Interviewer: The target is a putative single-stranded DNA-binding protein from a viral metagenome.

Target sequence: MPSLNKWEIIGHLGSEPEMRFTPSGAPVTSFNIATNYGYGERKETVWARVTCWNKQAEFANQYGSKGSLARVEGEARMTSYENKEGETRYNLELTAREVMFLDKRKQEETTEDEGEF

Starting minibinder: GVKEALNKIEKVLKKYFKDYEDVLDQIKKALKDLKNGKEIEFEIKGKDKNGRKLIADVQLEKEDDEYGIGADIYYEDDEDDSLLAQMINAKDD

This is the structural model for those sequences.
Amino acid sequence: MPSLNKWEIIGHLGSEPEMRFTPSGAPVTSFNIATNYGYGERKETVWARVTCWNKQAEFANQYGSKGSLARVEGEARMTSYENKEGETRYNLELTAREVMFLDKRKQEETTEDEGEF
Amino acid sequence: GVKEALNKIEKVLKKYFKDYEDVLDQIKKALKDLKNGKEIEFEIKGKDKNGRKLIADVQLEKEDDEYGIGADIYYEDDEDDSLLAQMINAKDD
Repeated sequence: MPSLNKWEIIGHLGSEPEMRFTPSGAPVTSFNIATNYGYGERKETVWARVTCWNKQAEFANQYGSKGSLARVEGEARMTSYENKEGETRYNLELTAREVMFLDKRKQEETTEDEGEF
Repeated sequence: GVKEALNKIEKVLKKYFKDYEDVLDQIKKALKDLKNGKEIEFEIKGKDKNGRKLIADVQLEKEDDEYGIGADIYYEDDEDDSLLAQMINAKDD
């Protein structure tokens, strides 16, 4: 069966990239990214957890920082967990195929006025 | 695939480099010469449309039918600030 799962966003990293290694030794880097939908008073923040593998994991860890502007494309997945009160919570996850870090300077955009990521 | 990845790289190169086709051709040749299980990193020198010197620091990897294709683009006289840094995981076409 043919399938397509492609999600592409531009946003700012809300956390420092964190690199870890699987038991088999494969590097994996994750970070949170925030993107906006709409503008003005109708602006909505969409959060995703990005996962980068192998050489891309090393790349993301080297070039990314909290507040970095990035474009990410990859496969989207909704995951869930149960909190201590028995409530189901959901995370939007993105396994990256492409990661691009844009100009590091905060000249055009400000992430401070959106609160914490 | 790899063709789509090279198209993405081309768009980025065209944005910054005056003679972007030469830069792209060097990347394509390096990919063709890259042996399975190997990775390489090299610099390509060029100029922007105003004559200011640019560097593309290219990283390529091949593992079976999967490729890593990455570039860090910066001005030679401002190497601590990337204009754009990109890494693409792509399958063979």

Designer: All structures and binding outcomes here are computed predictions, not laboratory measurements.

Interviewer: The first candidate changes the binder with N89→E. This asparagine, in strand 4, rests against target Q56 and pairs backbones with target R97. What happens?

Designer: Predicted affinity is far lower, with no reliable binding pose, so the starting design remains the reference. Glutamate may be too long or too charged to sit beside Q56, though no contacts are available to confirm that.

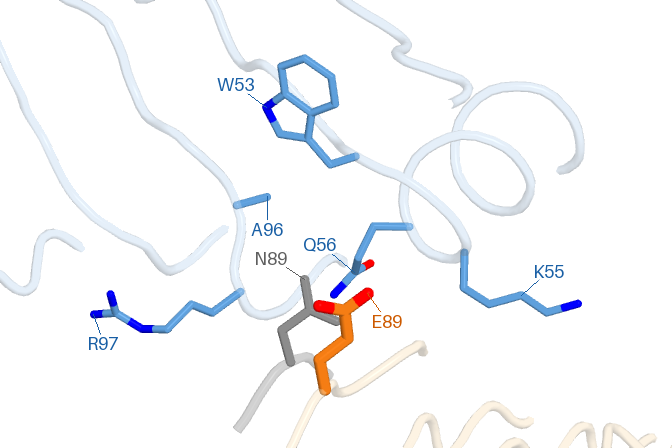
N89→E near target Q56 and R97, with the old side chain gray, the new one orange and target residues blue. Throughout, dashed lines are the polar contacts of just the one model drawn; some don't hold up in repeat predictions, and the text doesn't count them.

Interviewer: What about D81→V? This loop aspartate only grazes target R105.

Designer: It is predicted to improve binding, and the candidate becomes the reference. Valine merely brushes target K104, so the contacts don't explain the gain.

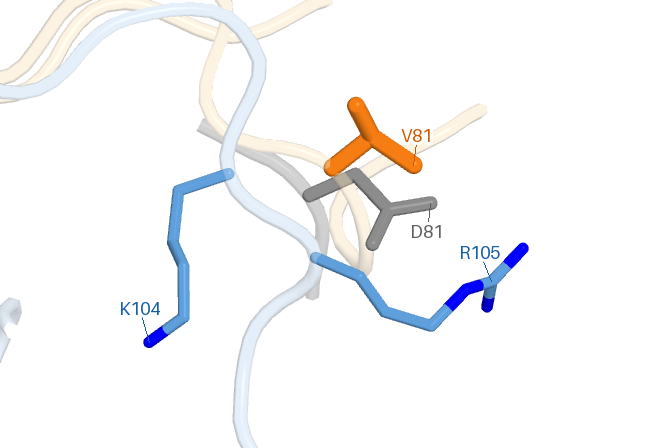
D81→V with target K104 and R105.

Interviewer: Next door is D80→E, at a residue whose backbone hydrogen-bonds to that of target K106.

Designer: Predicted affinity is about the same, and we keep D80. The backbone bond persists, probably indifferent to the length of the acidic side chain.

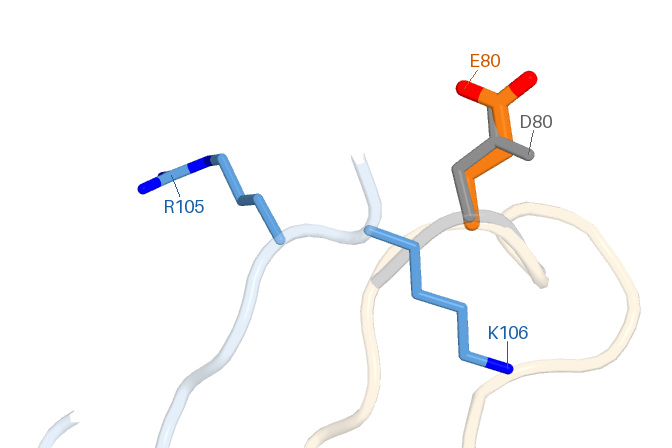
D80→E beside target R105 and K106.

Interviewer: Now E61→Q with M87→F. E61, in strand 2, lies against target K55. M87, in strand 4, touches target K55, Q56 and F59, and its backbone bonds to Q56 and V99.

Designer: This is a better predicted binder and the new reference. Both positions keep their contacts. Binder N89 gains a hydrogen bond to Q56, while binder K8 loses its salt bridge to target E73. An aromatic ring may fit well against F59, but neither change can take the credit alone.

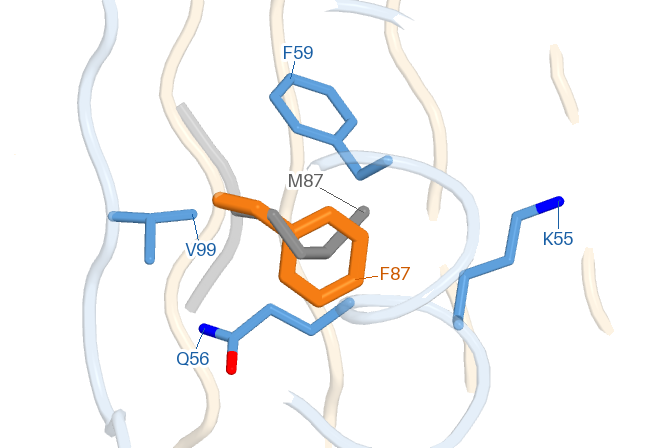
M87→F among target K55, Q56, F59 and V99.

Interviewer: How does G70→I with V81→Q fare? The strand 3 glycine lightly touches target F59, and the valine skims target K104 and R105.

Designer: It scores far below the reference, with no dependable pose, and is dropped. A branched side chain in place of glycine could crowd F59, although the glutamine may also contribute.

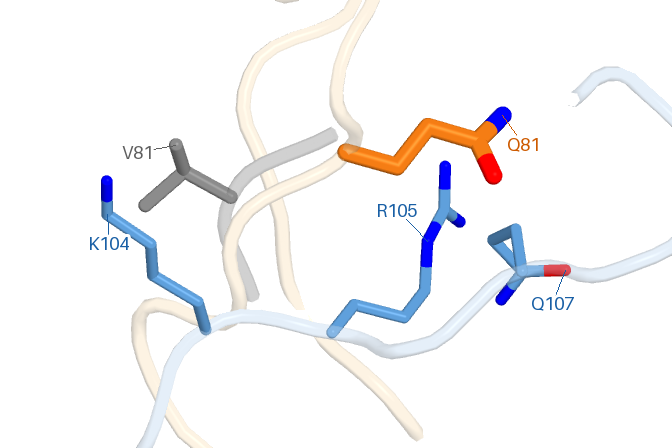
V81→Q laid onto the reference pose, near target K104, R105 and Q107.

Interviewer: Take V81→P with F87→L. V81 has those light loop contacts, and F87 sits against target K55, Q56 and F59.

Designer: The pair is predicted to impair binding severely, so neither stays. No convincing pose emerges. Proline could distort the loop leading into strand 4, or leucine could fit the helical surface poorly, and I can't separate the two.

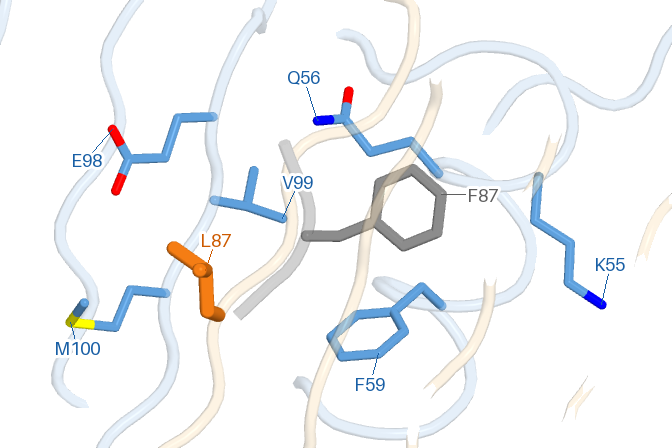
F87→L laid onto the reference pose, with target K55, Q56, F59 and V99.

Interviewer: Then K8→R and Q86→M. K8, in helix 1, forms a salt bridge with target E98. Q86, in strand 4, hydrogen-bonds to E98 and leans on target M100.

Designer: Predicted affinity is higher, and both changes enter the reference. R8 retains the salt bridge, despite lying near the positive target R71. M86 gives up the hydrogen bond but stays against M100, and an unfavorable approach between binder E39 and target E58 disappears. Nonpolar packing between the methionines may help, though its share is unknown.

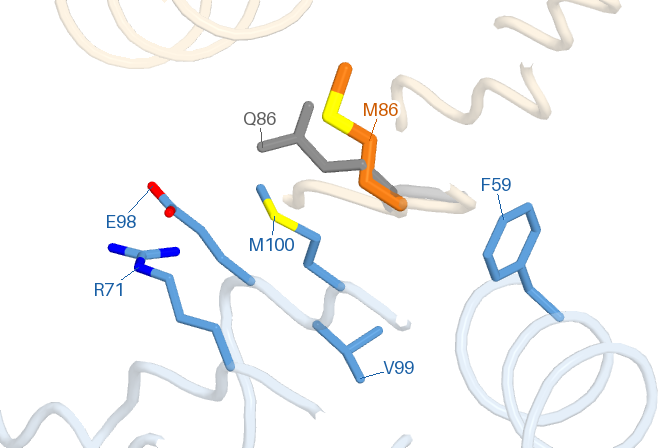
Q86→M with target R71, E98 and M100.

Interviewer: What of L83→F with A85→S? In strand 4, their backbones pair with target D103 and F101 respectively, and A85 also nestles against target F59 and Y63.

Designer: That is a much poorer predicted binder, and it is set aside. F83 loses the backbone bond and only grazes target F101, L102 and D103. S85 keeps its contacts but puts a hydroxyl against aromatic rings. Weakened strand pairing or poorly accommodated polarity could each be responsible.

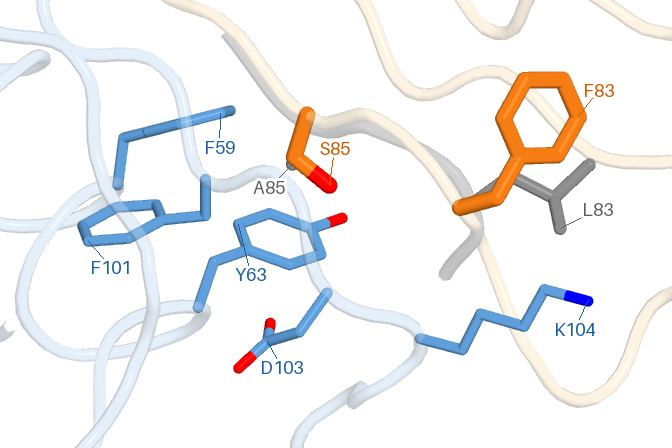
L83→F and A85→S with target F59, Y63, F101 and D103.

Interviewer: And M86→R by itself, where methionine rests on target M100?

Designer: It is predicted to bind far more weakly, so methionine stays. Arginine still touches M100 and adds a salt bridge to target E98, but it approaches target R71, and other like-charge encounters appear. With binder R8 already there, this patch probably cannot accommodate more positive charge.

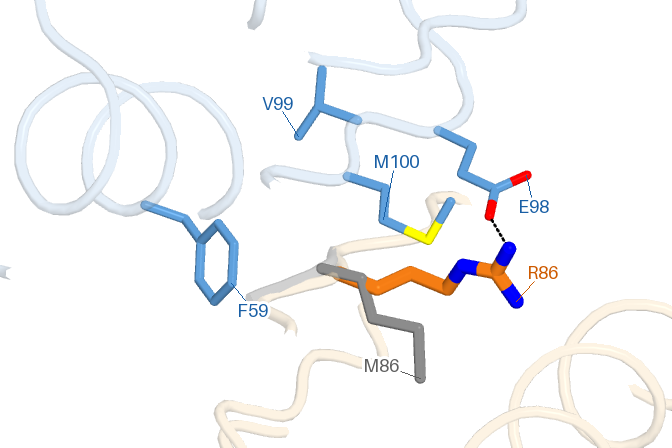
M86→R near target F59, E98 and M100.

Interviewer: Consider L84→W. This strand 4 leucine lies across target M100 and L102.

Designer: Predicted affinity falls sharply, and we retain leucine. Tryptophan keeps M100 but loses L102, and binder A85 comes away from target Y63. The large ring seems to shift the strand, and a new hydrogen bond from binder Q61 to the target K55 backbone doesn't compensate.

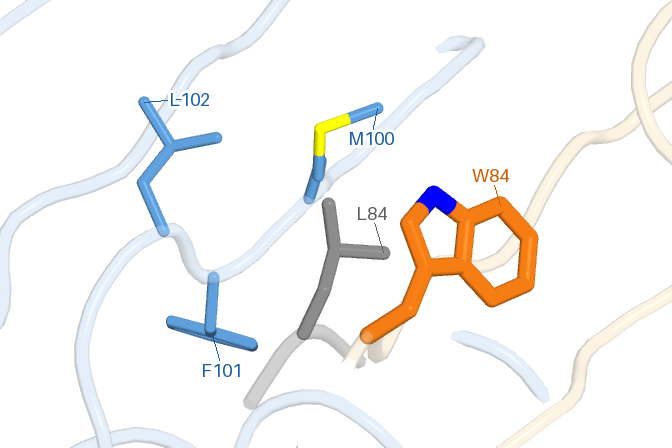
L84→W beside target M100, F101 and L102.

Interviewer: E41→K reverses a charge in strand 1, at a residue with no lasting target contact.

Designer: The candidate scores level with the reference and isn't adopted. Binder E39 now packs against target K55, but the lysine itself stays clear of the target, which probably explains the tolerance.

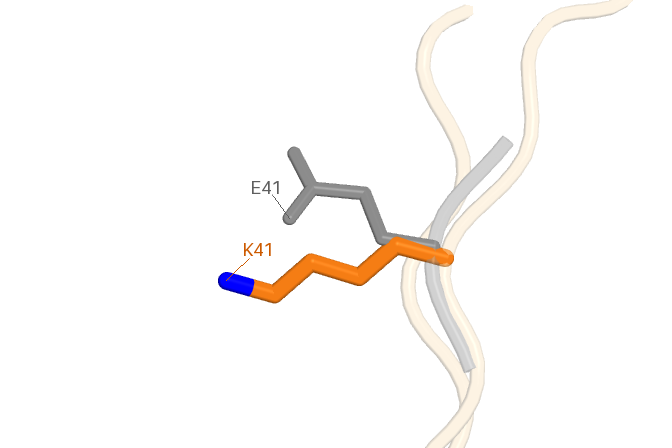
E41→K, with no target residue close enough to draw.

Interviewer: How about A71→V with F87→D? The strand 3 alanine just reaches target F59, while F87 covers target K55, Q56 and F59.

Designer: Together they are predicted to impair binding, so the reference holds. V71 has no steady contact. D87 keeps the backbone bonds and adds a hydrogen bond to Q56, but loses K55, and binder N89 loses its bond to Q56. A short, charged group is plausibly a poor neighbor for F59, though the valine's part is unresolved.

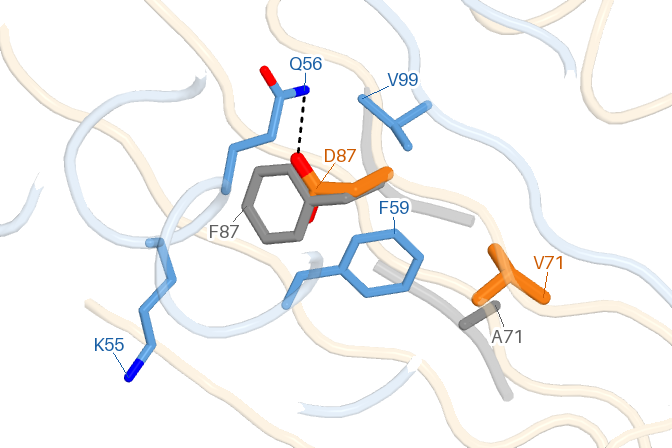
F87→D and A71→V with target K55, Q56, F59 and V99.

Interviewer: V81→D with F87→M restores two starting residues. V81 brushes target K104 through K106, and F87 has the same helix contacts.

Designer: Predicted affinity barely moves, and V81 and F87 stay. D81 makes a salt bridge with target R105. M87 keeps Q56 and F59 but not K55, while binder L84 loses target M100 and N89 loses its bond to Q56. The effects may cancel, or the earlier gains may depend on the surrounding sequence.

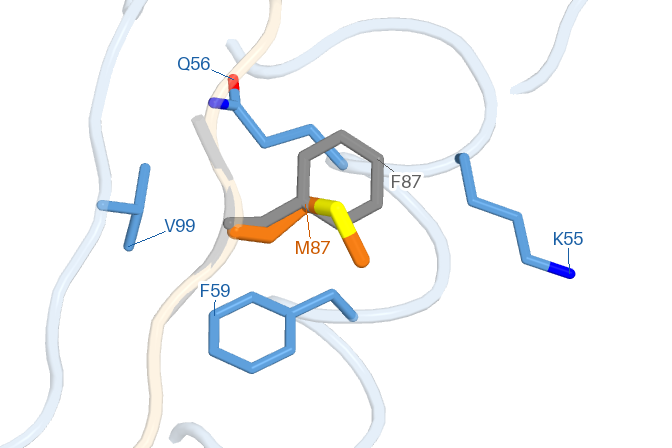
F87→M with target K55, Q56, F59 and V99.

Interviewer: Now R8→Q with A71→F. R8 bridges to target E98 near target R71, and binder A71 lightly touches target F59.

Designer: It scores about the same, leaving the reference in place. Q8 only grazes E98, and F71 still scarcely meets F59. Binder Q59 gains contact with target F59, and M86 with E98. Losing the attraction and the repulsion together may even out, so the salt bridge looks dispensable here.

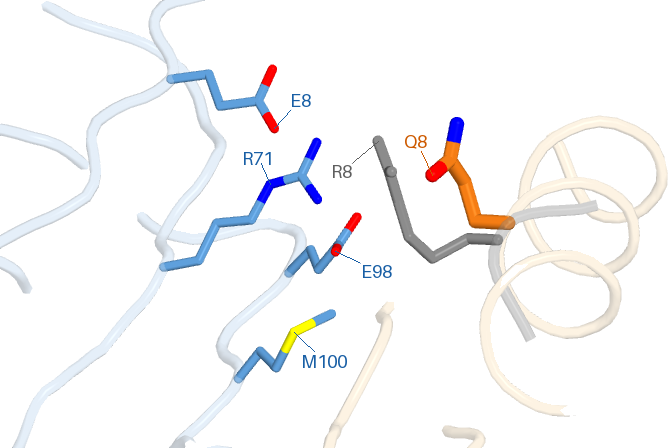
R8→Q near target E8, R71, E98 and M100.

Interviewer: What does L31→V do? It is in helix 2, without a steady target contact.

Designer: Predicted binding is essentially unchanged, so L31 remains. Valine also stays off the target. Elsewhere, binder M86 touches target E98 and binder D80 nears target E108, apparently to little net effect.

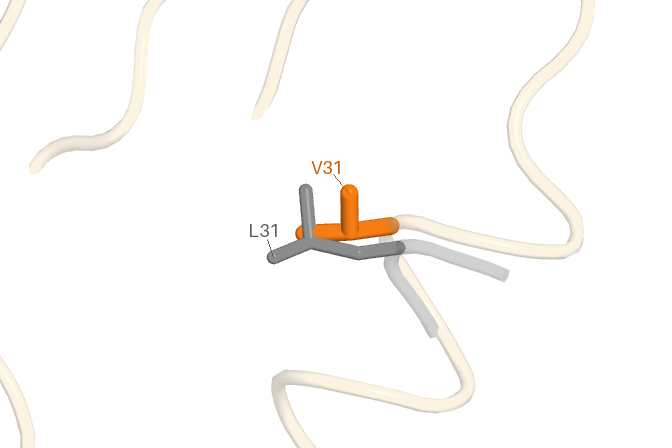
L31→V, with no target residue within drawing range.

Interviewer: Next, E4→L with E39→P. E4, in helix 1, has no stable target contact, while E39, in strand 1, forms a salt bridge with target K55.

Designer: This is neither a better nor a poorer predicted binder, and it isn't kept. Neither new residue holds on to the target, which suggests the lost salt bridge contributes little.

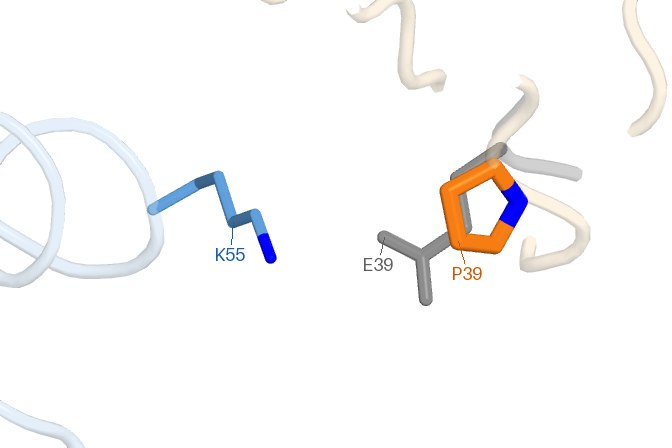
E39→P with target K55.

Interviewer: And E4→Q with L84→R? E4 is off the interface, and L84 spans target M100 and L102.

Designer: Predicted affinity is lower, so both are discarded. Q4 makes no steady contact. R84 keeps both neighbors and gains a salt bridge to target D103, while binder V12 picks up M100. Charge on this nonpolar patch is the likelier cause, since position 4 stays clear of the target, but the pairing leaves some doubt.

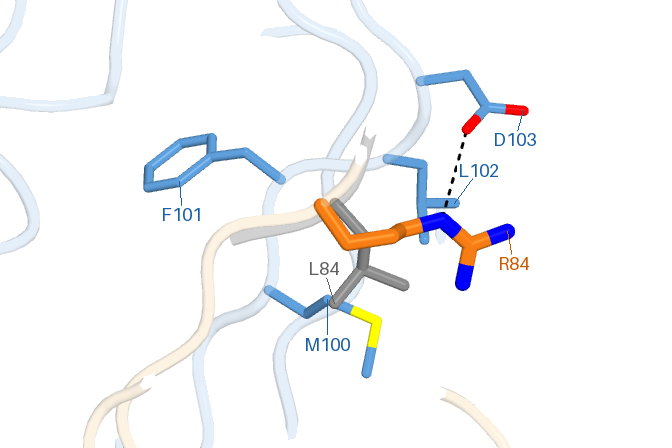
L84→R with target M100, F101, L102 and D103.

Interviewer: Which design is best overall?

Designer: The one carrying K8→R, E61→Q, D81→V, Q86→M and M87→F. It is predicted to bind far more tightly than the start, with a confidently modelled interface.

Final sequence: GVKEALNRIEKVLKKYFKDYEDVLDQIKKALKDLKNGKEIEFEIKGKDKNGRKLIADVQLQKEDDEYGIGADIYYEDDEDVSLLAMFINAKDD

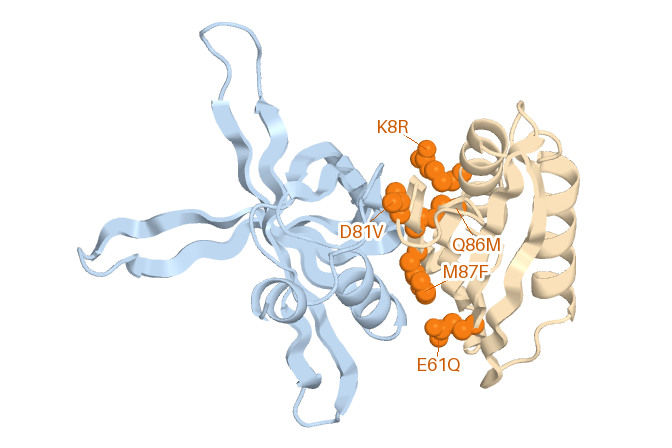
The final complex, with the target pale blue, the binder pale orange and side chains that differ from the start as orange spheres.

Interviewer: What does this target want from a binder?

Designer: The predictions favor a strand that pairs with the target's exposed backbone. Binder L83, A85, F87 and N89 bond to target D103, F101, V99 and R97, and loop residues D80 and S82 extend the pairing to K106 and K104.

On one face of that strand, they favor a medium-sized nonpolar leucine at 84, over target M100 and L102, and an uncharged side chain such as methionine at 86. Binder I88 rests on target E98. On the other face, they favor small A85 against target F59 and Y63, phenylalanine or methionine at 87, and asparagine at 89 beside target Q56. Binder D72 also hydrogen-bonds to Y63, though no candidate varies it.

The salt bridges from positions 8 and 39 appear optional. The predictions argue against tryptophan at 84, arginine at 86 and glutamate at 89. Less certainly, because these come in paired changes, they disfavor bulk at 70 or 83, glutamine or proline at 81, arginine at 84, serine at 85, and leucine or aspartate at 87. Above all, they favor preserving the strand pairing and its nonpolar packing over adding salt bridges.